The target is RQC P-site tRNA stabilizing factor.

Target sequence: MNKGIFKQNEICYNQTMRLDKFLKVSRLIKRRPVAKEVADKGRIKINGKLAKSSSDVKFNDTIEIRFGNKIVEVRVAELKEFTRKEDADKMYEMISETRITEEVE

Starting antibody Fv, numbered sequentially along each chain: VH: EVQLVQSGAEVKKPGSSVKVSCKASGGTSSLGALSWVRQAPGQGLEWMGVIIGPRGTTNYAQKFQGRVTITADESTSTAYMELSSLRSEDTAVYYCARRVVGGTYGGSWGQGTLVTVSS VL: NFMLTQPHSVSESPGKTVTISCTRSSGSIENNHVQWYQQRPGSAPTTVIYENSNRPSGVPDRFSGSIDSSSNSASLTISGLKTEDEADYYCQSMDYGVFAMVFGGGTKLTVL

Modelled complex:
Amino acid sequence: MNKGIFKQNEICYNQTMRLDKFLKVSRLIKRRPVAKEVADKGRIKINGKLAKSSSDVKFNDTIEIRFGNKIVEVRVAELKEFTRKEDADKMYEMISETRITEEVE
Amino acid sequence: EVQLVQSGAEVKKPGSSVKVSCKASGGTSSLGALSWVRQAPGQGLEWMGVIIGPRGTTNYAQKFQGRVTITADESTSTAYMELSSLRSEDTAVYYCARRVVGGTYGGSWGQGTLVTVSS
Amino acid sequence: NFMLTQPHSVSESPGKTVTISCTRSSGSIENNHVQWYQQRPGSAPTTVIYENSNRPSGVPDRFSGSIDSSSNSASLTISGLKTEDEADYYCQSMDYGVFAMVFGGGTKLTVL
Repeated sequence: MNKGIFKQNEICYNQTMRLDKFLKVSRLIKRRPVAKEVADKGRIKINGKLAKSSSDVKFNDTIEIRFGNKIVEVRVAELKEFTRKEDADKMYEMISETRITEEVE
Repeated sequence: EVQLVQSGAEVKKPGSSVKVSCKASGGTSSLGALSWVRQAPGQGLEWMGVIIGPRGTTNYAQKFQGRVTITADESTSTAYMELSSLRSEDTAVYYCARRVVGGTYGGSWGQGTLVTVSS
Repeated sequence: NFMLTQPHSVSESPGKTVTISCTRSSGSIENNHVQWYQQRPGSAPTTVIYENSNRPSGVPDRFSGSIDSSSNSASLTISGLKTEDEADYYCQSMDYGVFAMVFGGGTKLTVL
């Protein structure tokens, strides 16, 4: 399949956002210091690879977040510096939510 | 552990359509990313398409674009694959497969659905 | 857009070790996690390795997976071969752009 979003990909080609900022603005993790801690503890993967709070996030990236009792996977839909609370979930597409056994660190 | 149970075998005539179901049960709250994969007799695994998340975003292999439709009903945890304009080379076992995320559950495959297309 | 290439068949004696290769055509093998599936005749595939080297619960530790960046390949290694290991084995990676499963052509393992 031809990538039907090449036109849209060119618009978003160079746009990136820090992982911790994306998580905060999208409200996947409401507080940026918490997002930084979760990422730096190795609980977040971007496209299958472990990420740091400073890792770049771009359009169509897949982010896997390991919370205490679940793993949430999202696909990045928008990269906005600011968004309203009621619009924050439009920044991503929910892929899956899988319950897990929590491991204490 | 998620179990995937598929609908029963079907015999179809060329030119018709088939719709196979895949019901998920077990310890997850969503279907996640669920693919359809087929296997013709004596052949390897061939990816057909995927349906992603509660929004139901789909992507199809180029070979099947225009003939395959994948849908899902999250309220019943059931995905469907419909293949139209069937030909004899579409005779195959059709599998649903759920993507493993984070490694906690292991990947899941349905038991397979044999679709035979004969004149 | 990449392909995964596997040998068509391999064989080895009970008790021995076999390695099945999976070579990626373009882009680095490190870019996308590799899964391995076992398929016995008449049965659905089952996962024996996910995310390059992890075993699902219930899979014996004689199954191991690895990747090698220099040869741009993944390997499934089965030690202490048993006759029950006779099956087809598929490697698979995800094309994250469209969430496509990319399969290798499959390898028939014969245990003689």

All structures, and all verdicts on whether a change helps, harms or preserves binding, are computed rather than measured.

Heavy T104N with light F99R, applied to this binder, yields a predicted looser binder, so the start remains the running best. Heavy Thr104 only grazes the target, whereas light Phe99 lies against target Thr62 and Ile95. The mutant cannot be placed reliably. Putting a charge on that partly nonpolar patch is a plausible cost, though the two substitutions are not separated.

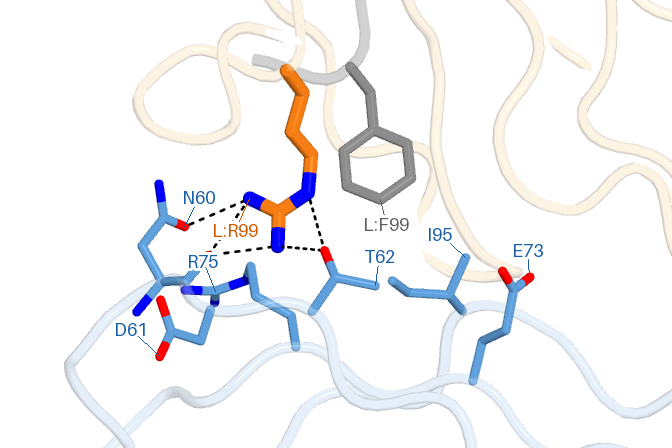
Light F99R near target Thr62, Arg75 and Ile95, with the old side chain gray, the new one orange and target residues blue. These views use one predicted model apiece and draw its polar contacts as dashes; the discussion ignores those that don't recur across predictions.

With heavy G27N and light H33S, predicted binding comes out stronger, and both are carried forward. Heavy Asn27 brings CDR-H1 just within reach of target Arg99 and Thr101. Light Ser33 gives up the histidine's packing and backbone hydrogen bond at target Gly48, and heavy Pro54 eases off target Met94. These contacts do not readily explain the gain.

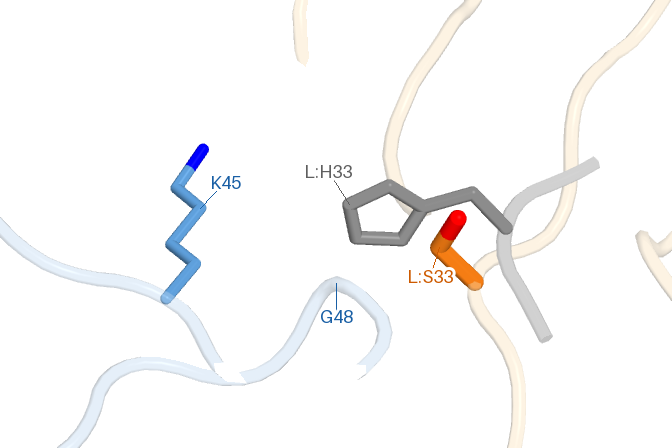
Light H33S beside target Lys45 and Gly48.

When heavy P54M and G102Q are introduced into the running best, modelled binding holds steady, and neither is kept. Heavy Met54 settles against target Met94, while heavy Gln102 reaches target Lys45, Glu64 and Ile71 and hydrogen-bonds to the Glu64 backbone. The original residues hardly touch the target, so the cost of ordering two flexible side chains may offset the added contact.

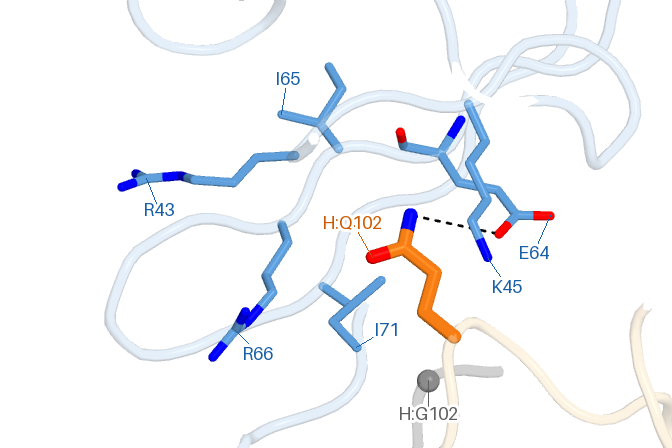
Heavy G102Q among target Lys45, Glu64 and Ile71.

Heavy S30N with heavy G106L yields a predicted tighter binder, which becomes the running best. Where heavy Ser30 only skims the target, Asn30 rests on target Ser96 and hydrogen-bonds to the Glu97 backbone, a natural role for an amide beside a strand. Heavy position 106 makes no lasting contact before or after. The pose also shifts: CDR-H2 picks up target Ile5, Phe6 and Met94, while light Glu51 leaves both its salt bridge to target Lys45 and its like-charged neighbour, target Glu64. Either substitution could drive this.

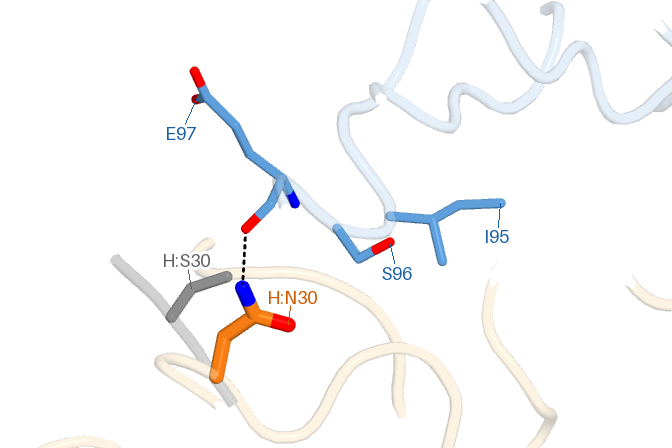
Heavy S30N alongside target Ile95, Ser96 and Glu97.

With heavy I52L and light V98S, computed binding comes out far weaker, and the pair is dropped. Heavy Ile52 sits against target Phe6 and Glu93, and leucine holds neither. Light Ser98 loses the valine's faint contacts. The binder moves, taking heavy Thr57 and Asn59 off target Phe6 too. This suggests that the patch depends on isoleucine's branching, although the serine may share the blame.

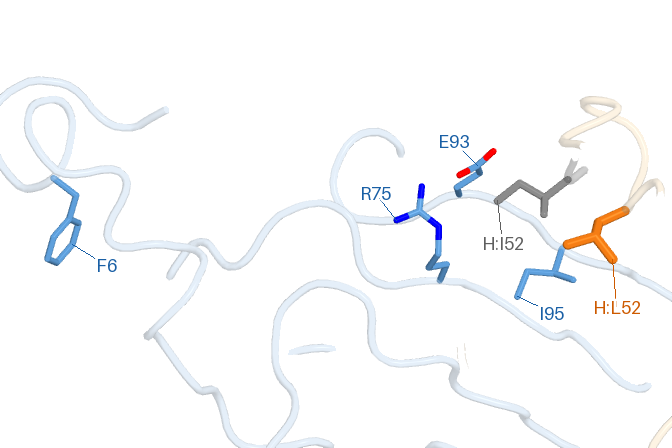
Heavy I52L near target Phe6, Glu93 and Ile95.

When light N31S and S33H are introduced, predicted binding improves, and both are kept. Light Asn31 and Ser33 have no stable contact in this pose. The restored His33 lies against target Gly48 and Lys49, Ser31 brushes that lysine, and light Glu30 gains a backbone hydrogen bond to it. CDR-L1 appears to seat better on this target loop, with the ring spanning a gap that serine cannot.

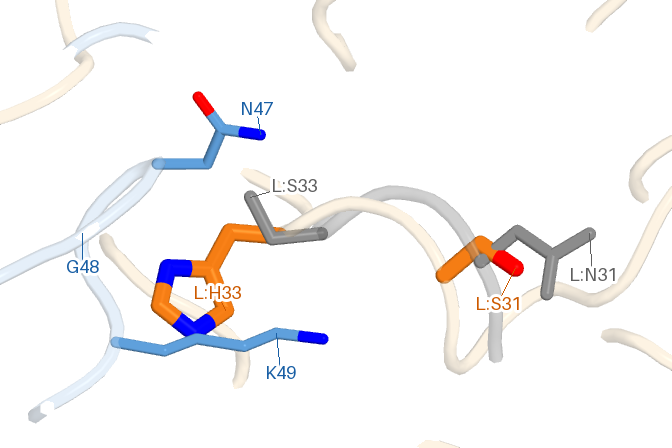
Light S33H and N31S by target Asn47, Gly48 and Lys49.

Applying heavy T58H and light E51D gives a looser binder in the prediction, so the running best stands. Heavy His58 grazes target Phe6, as the threonine does, and adds a faint touch on target Lys3. Light position 51 stays marginally in contact with target Gly48. Such small differences leave the loss unexplained.

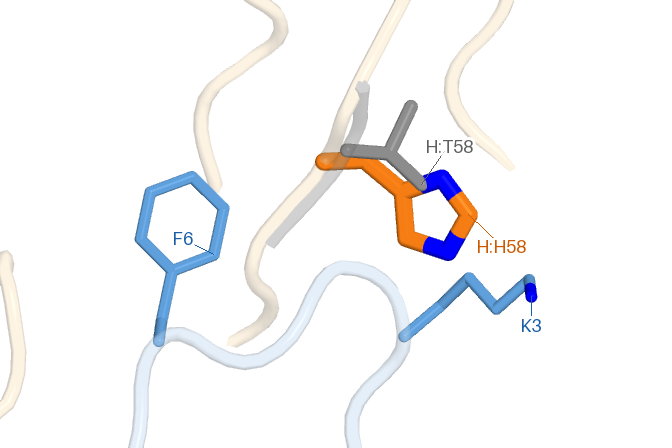
Heavy T58H near target Lys3 and Phe6.

With light G97S and V98A, expected binding is about equal to that of the running best, and neither is adopted. Light Ser97, like the glycine, only skirts target Tyr13 and Asn60. Light Ala98 gives up the valine's packing against target Lys7, which suggests that this contact matters little and that small residues are tolerated here.

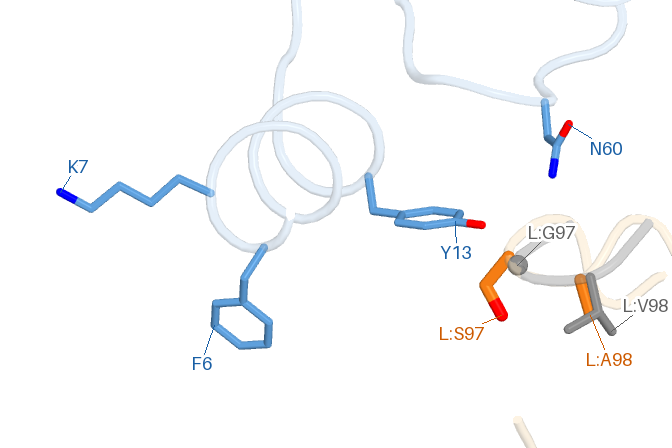
Light G97S and V98A near target Lys7, Tyr13 and Asn60.

When heavy T58A and T104N go into the running best, computed binding holds steady, and the mutant is set aside. Heavy Ala58 loses a glancing contact with target Phe6, and heavy Asn104 brushes target Asn47 and Gly48 just as threonine does. Both look peripheral. That points toward light F99R as the trouble in the first mutant, though the pose has since changed.

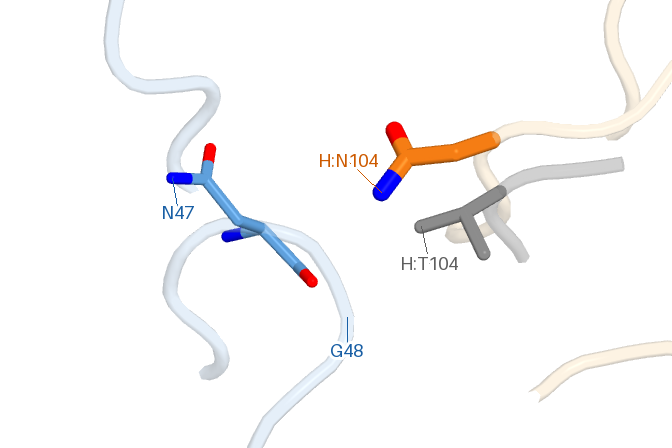
Heavy T104N beside target Asn47 and Gly48.

Light G97R with light V98T is predicted to yield a far looser binder and is discarded. Unlike the glycine, light Arg97 leans on target Asn60 and forms a salt bridge with target Asp61, but it also approaches the like charge of target Lys58. Light Thr98 lets go of target Lys7. The pose shifts, and despite some new contacts it loses heavy-chain packing on target Glu93 and Thr98 and the light Glu30 bond to target Lys49. The local gain seems to unseat the wider interface.

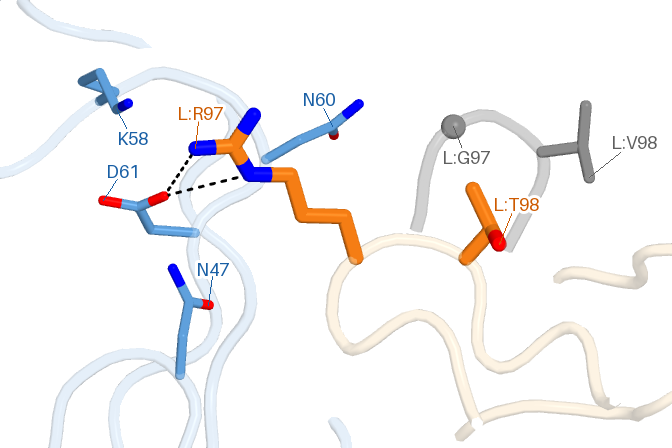
Light G97R and V98T near target Lys58, Asn60 and Asp61, with the old binder laid onto the new pose.

With heavy G32Y and light E51S, modelled binding comes out far weaker, and neither is kept. Heavy Tyr32 presses on target Ser96, which glycine scarcely reaches, and heavy Asn30 loses its hydrogen bond to the target Glu97 backbone. Light Ser51 loses a slight touch on target Gly48. The ring may crowd CDR-H1 against the strand, but the serine could also contribute.

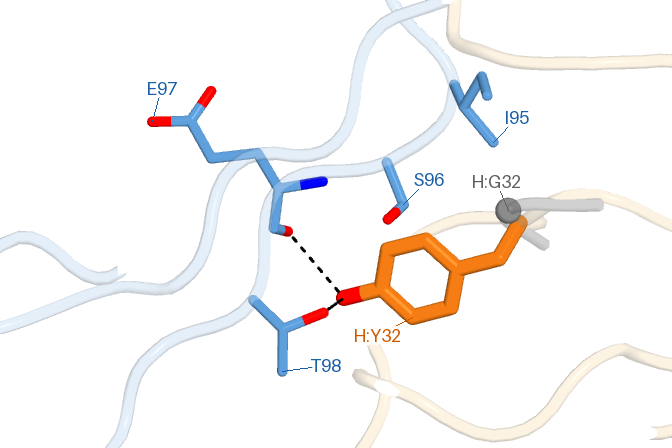
Heavy G32Y alongside target Ile95, Ser96, Glu97 and Thr98.

When light E51K and F99R are introduced, predicted binding declines sharply, and the running best is unchanged. Light Glu51 barely meets target Gly48, but light Phe99 now nestles against target Phe6, Asn60 and Arg75. Arginine would replace that aromatic packing with a positive charge beside another. Neither mutant carrying F99R has a dependable pose, which implicates it without isolating it.

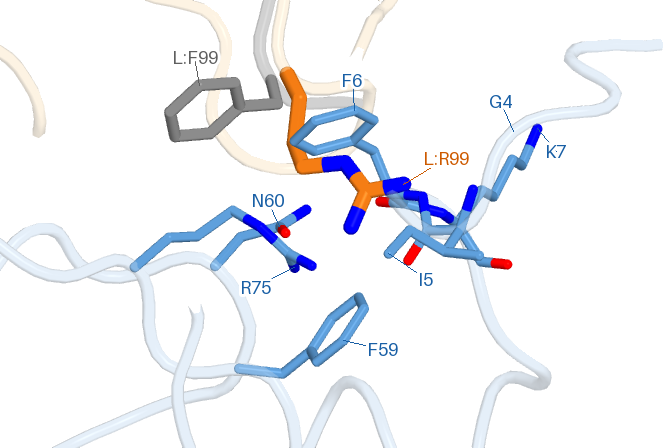
Light F99R near target Phe6, Asn60 and Arg75, with the mutant laid onto the earlier design's pose.

Heavy R99K, applied alone, yields a predicted tighter binder and is carried forward. Arginine and lysine at this CDR-H3 position both form a salt bridge with target Glu73. The smaller charged group may fit the space more comfortably, but the contacts themselves show no reason for the gain.

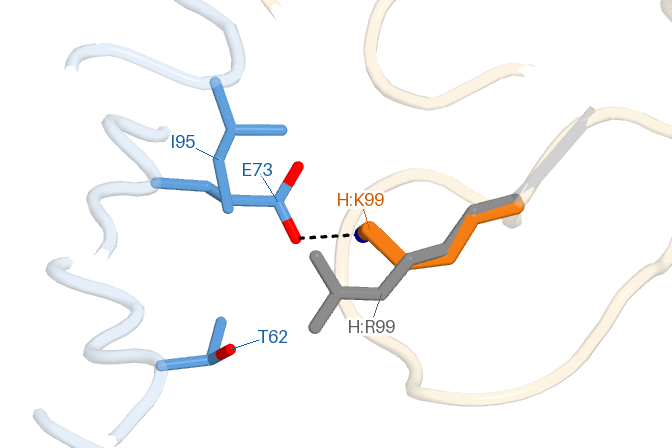
Heavy R99K with target Thr62, Glu73 and Ile95.

With heavy R55K, computed binding comes out about equal, and the arginine stays. Heavy Arg55 in CDR-H2 only brushes target Asp89 and Glu93, and lysine brushes Glu93 alone. Neither forms a steady salt bridge, so there is presumably little to choose between them.

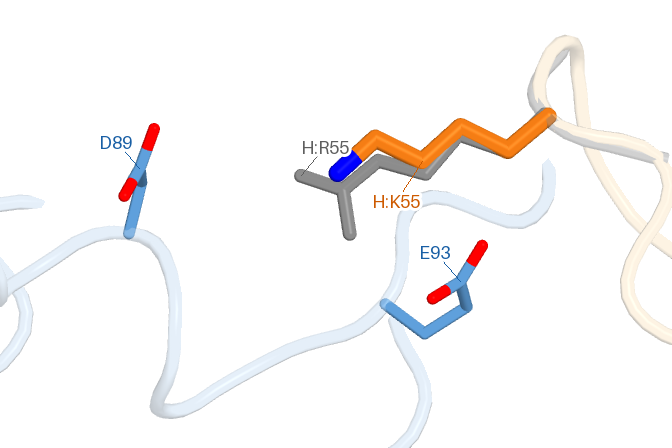
Heavy R55K near target Asp89 and Glu93.

When heavy G32L is introduced, expected binding declines, and the glycine is retained. Heavy Leu32 makes firmer contact with target Ser96 and heavy Ile52 gains target Ile95, but heavy Val101 comes away from target Ile71. Here the loss belongs to one substitution. Together with the tyrosine mutant, it suggests that bulk at this position disturbs neighbouring contacts.

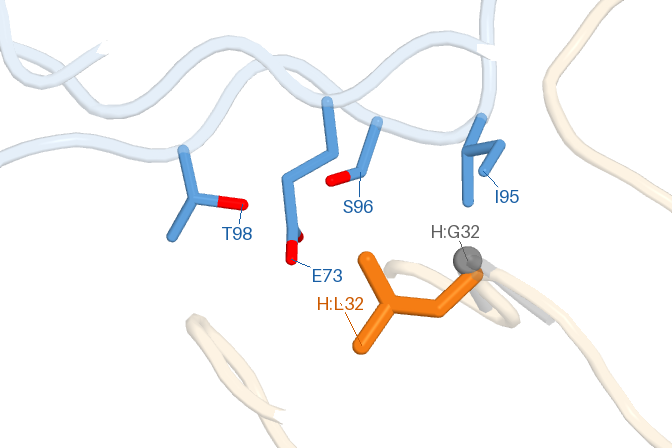
Heavy G32L beside target Ile95, Ser96 and Thr98.

Heavy G53D with heavy G102Y yields a far looser binder in the prediction and is rejected. Heavy Gly53 just touches target Met94 and Ile95, and heavy Gly102 makes a backbone hydrogen bond to target Glu73. The mutant has no trustworthy pose, so any reason is tentative. Aspartate may be unwelcome beside those nonpolar residues, or tyrosine too bulky, although glutamine was tolerated at heavy position 102 in the earlier pose.

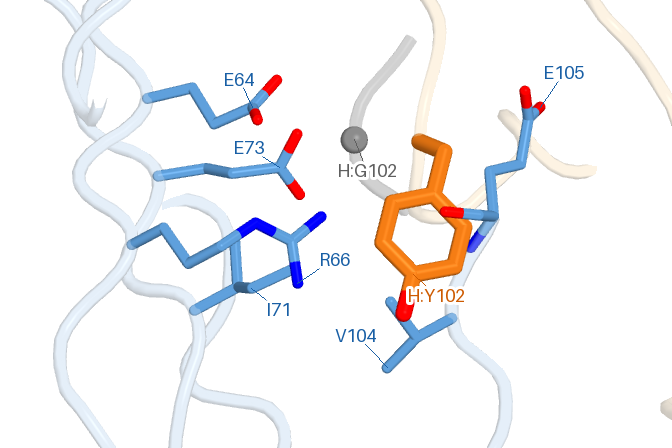
Heavy G102Y near target Glu64, Ile71 and Glu73, with the mutant laid onto the earlier design's pose.

The best design overall is predicted to bind far better than the start. It carries heavy G27N, S30N, R99K and G106L and light N31S, with light His33 back in place.

Its sequence is: VH: EVQLVQSGAEVKKPGSSVKVSCKASGNTSNLGALSWVRQAPGQGLEWMGVIIGPRGTTNYAQKFQGRVTITADESTSTAYMELSSLRSEDTAVYYCARKVVGGTYLGSWGQGTLVTVSS VL: NFMLTQPHSVSESPGKTVTISCTRSSGSIESNHVQWYQQRPGSAPTTVIYENSNRPSGVPDRFSGSIDSSSNSASLTISGLKTEDEADYYCQSMDYGVFAMVFGGGTKLTVL

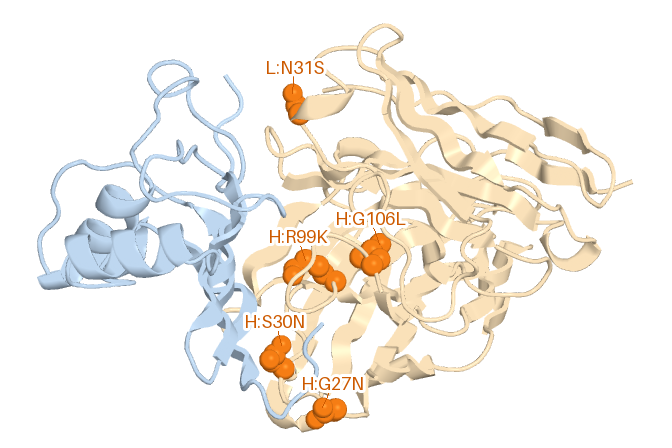
The whole final complex, with the target pale blue, the binder pale orange and side chains that differ from the start as orange spheres.

The predictions favor a binder that meets target Phe6 with closely fitting nonpolar side chains: a branched isoleucine at heavy 52 and an aromatic ring at light 99, supported by heavy Thr57 and Asn59. In the confidently modelled final interface, heavy Thr57 also hydrogen-bonds to target Glu93, and heavy Pro54 covers target Met94. In CDR-H3, lysine is preferred to arginine at heavy 99 opposite target Glu73, with heavy Val101 against target Ile71 and Thr98.

Around this core, the favored residues are polar, although they arrived in pairs and their individual worth is uncertain. Heavy Asn27, Ser29 and Asn30 end up hydrogen-bonded to target Glu103, Glu102 and Thr98, respectively, while light Glu30, Ser31 and His33 hold the target loop at Gly48 and Lys49.

The predictions argue against bulk at heavy 32 and, on evidence from paired substitutions, against arginine at light 97 or 99, leucine at heavy 52, and heavy G53D combined with G102Y. Light Glu51 is best left alone, since every mutant that changes it fares worse, though always with a second substitution. Extra contact from a larger side chain is repeatedly not enough to improve predicted binding, especially when it displaces contacts elsewhere.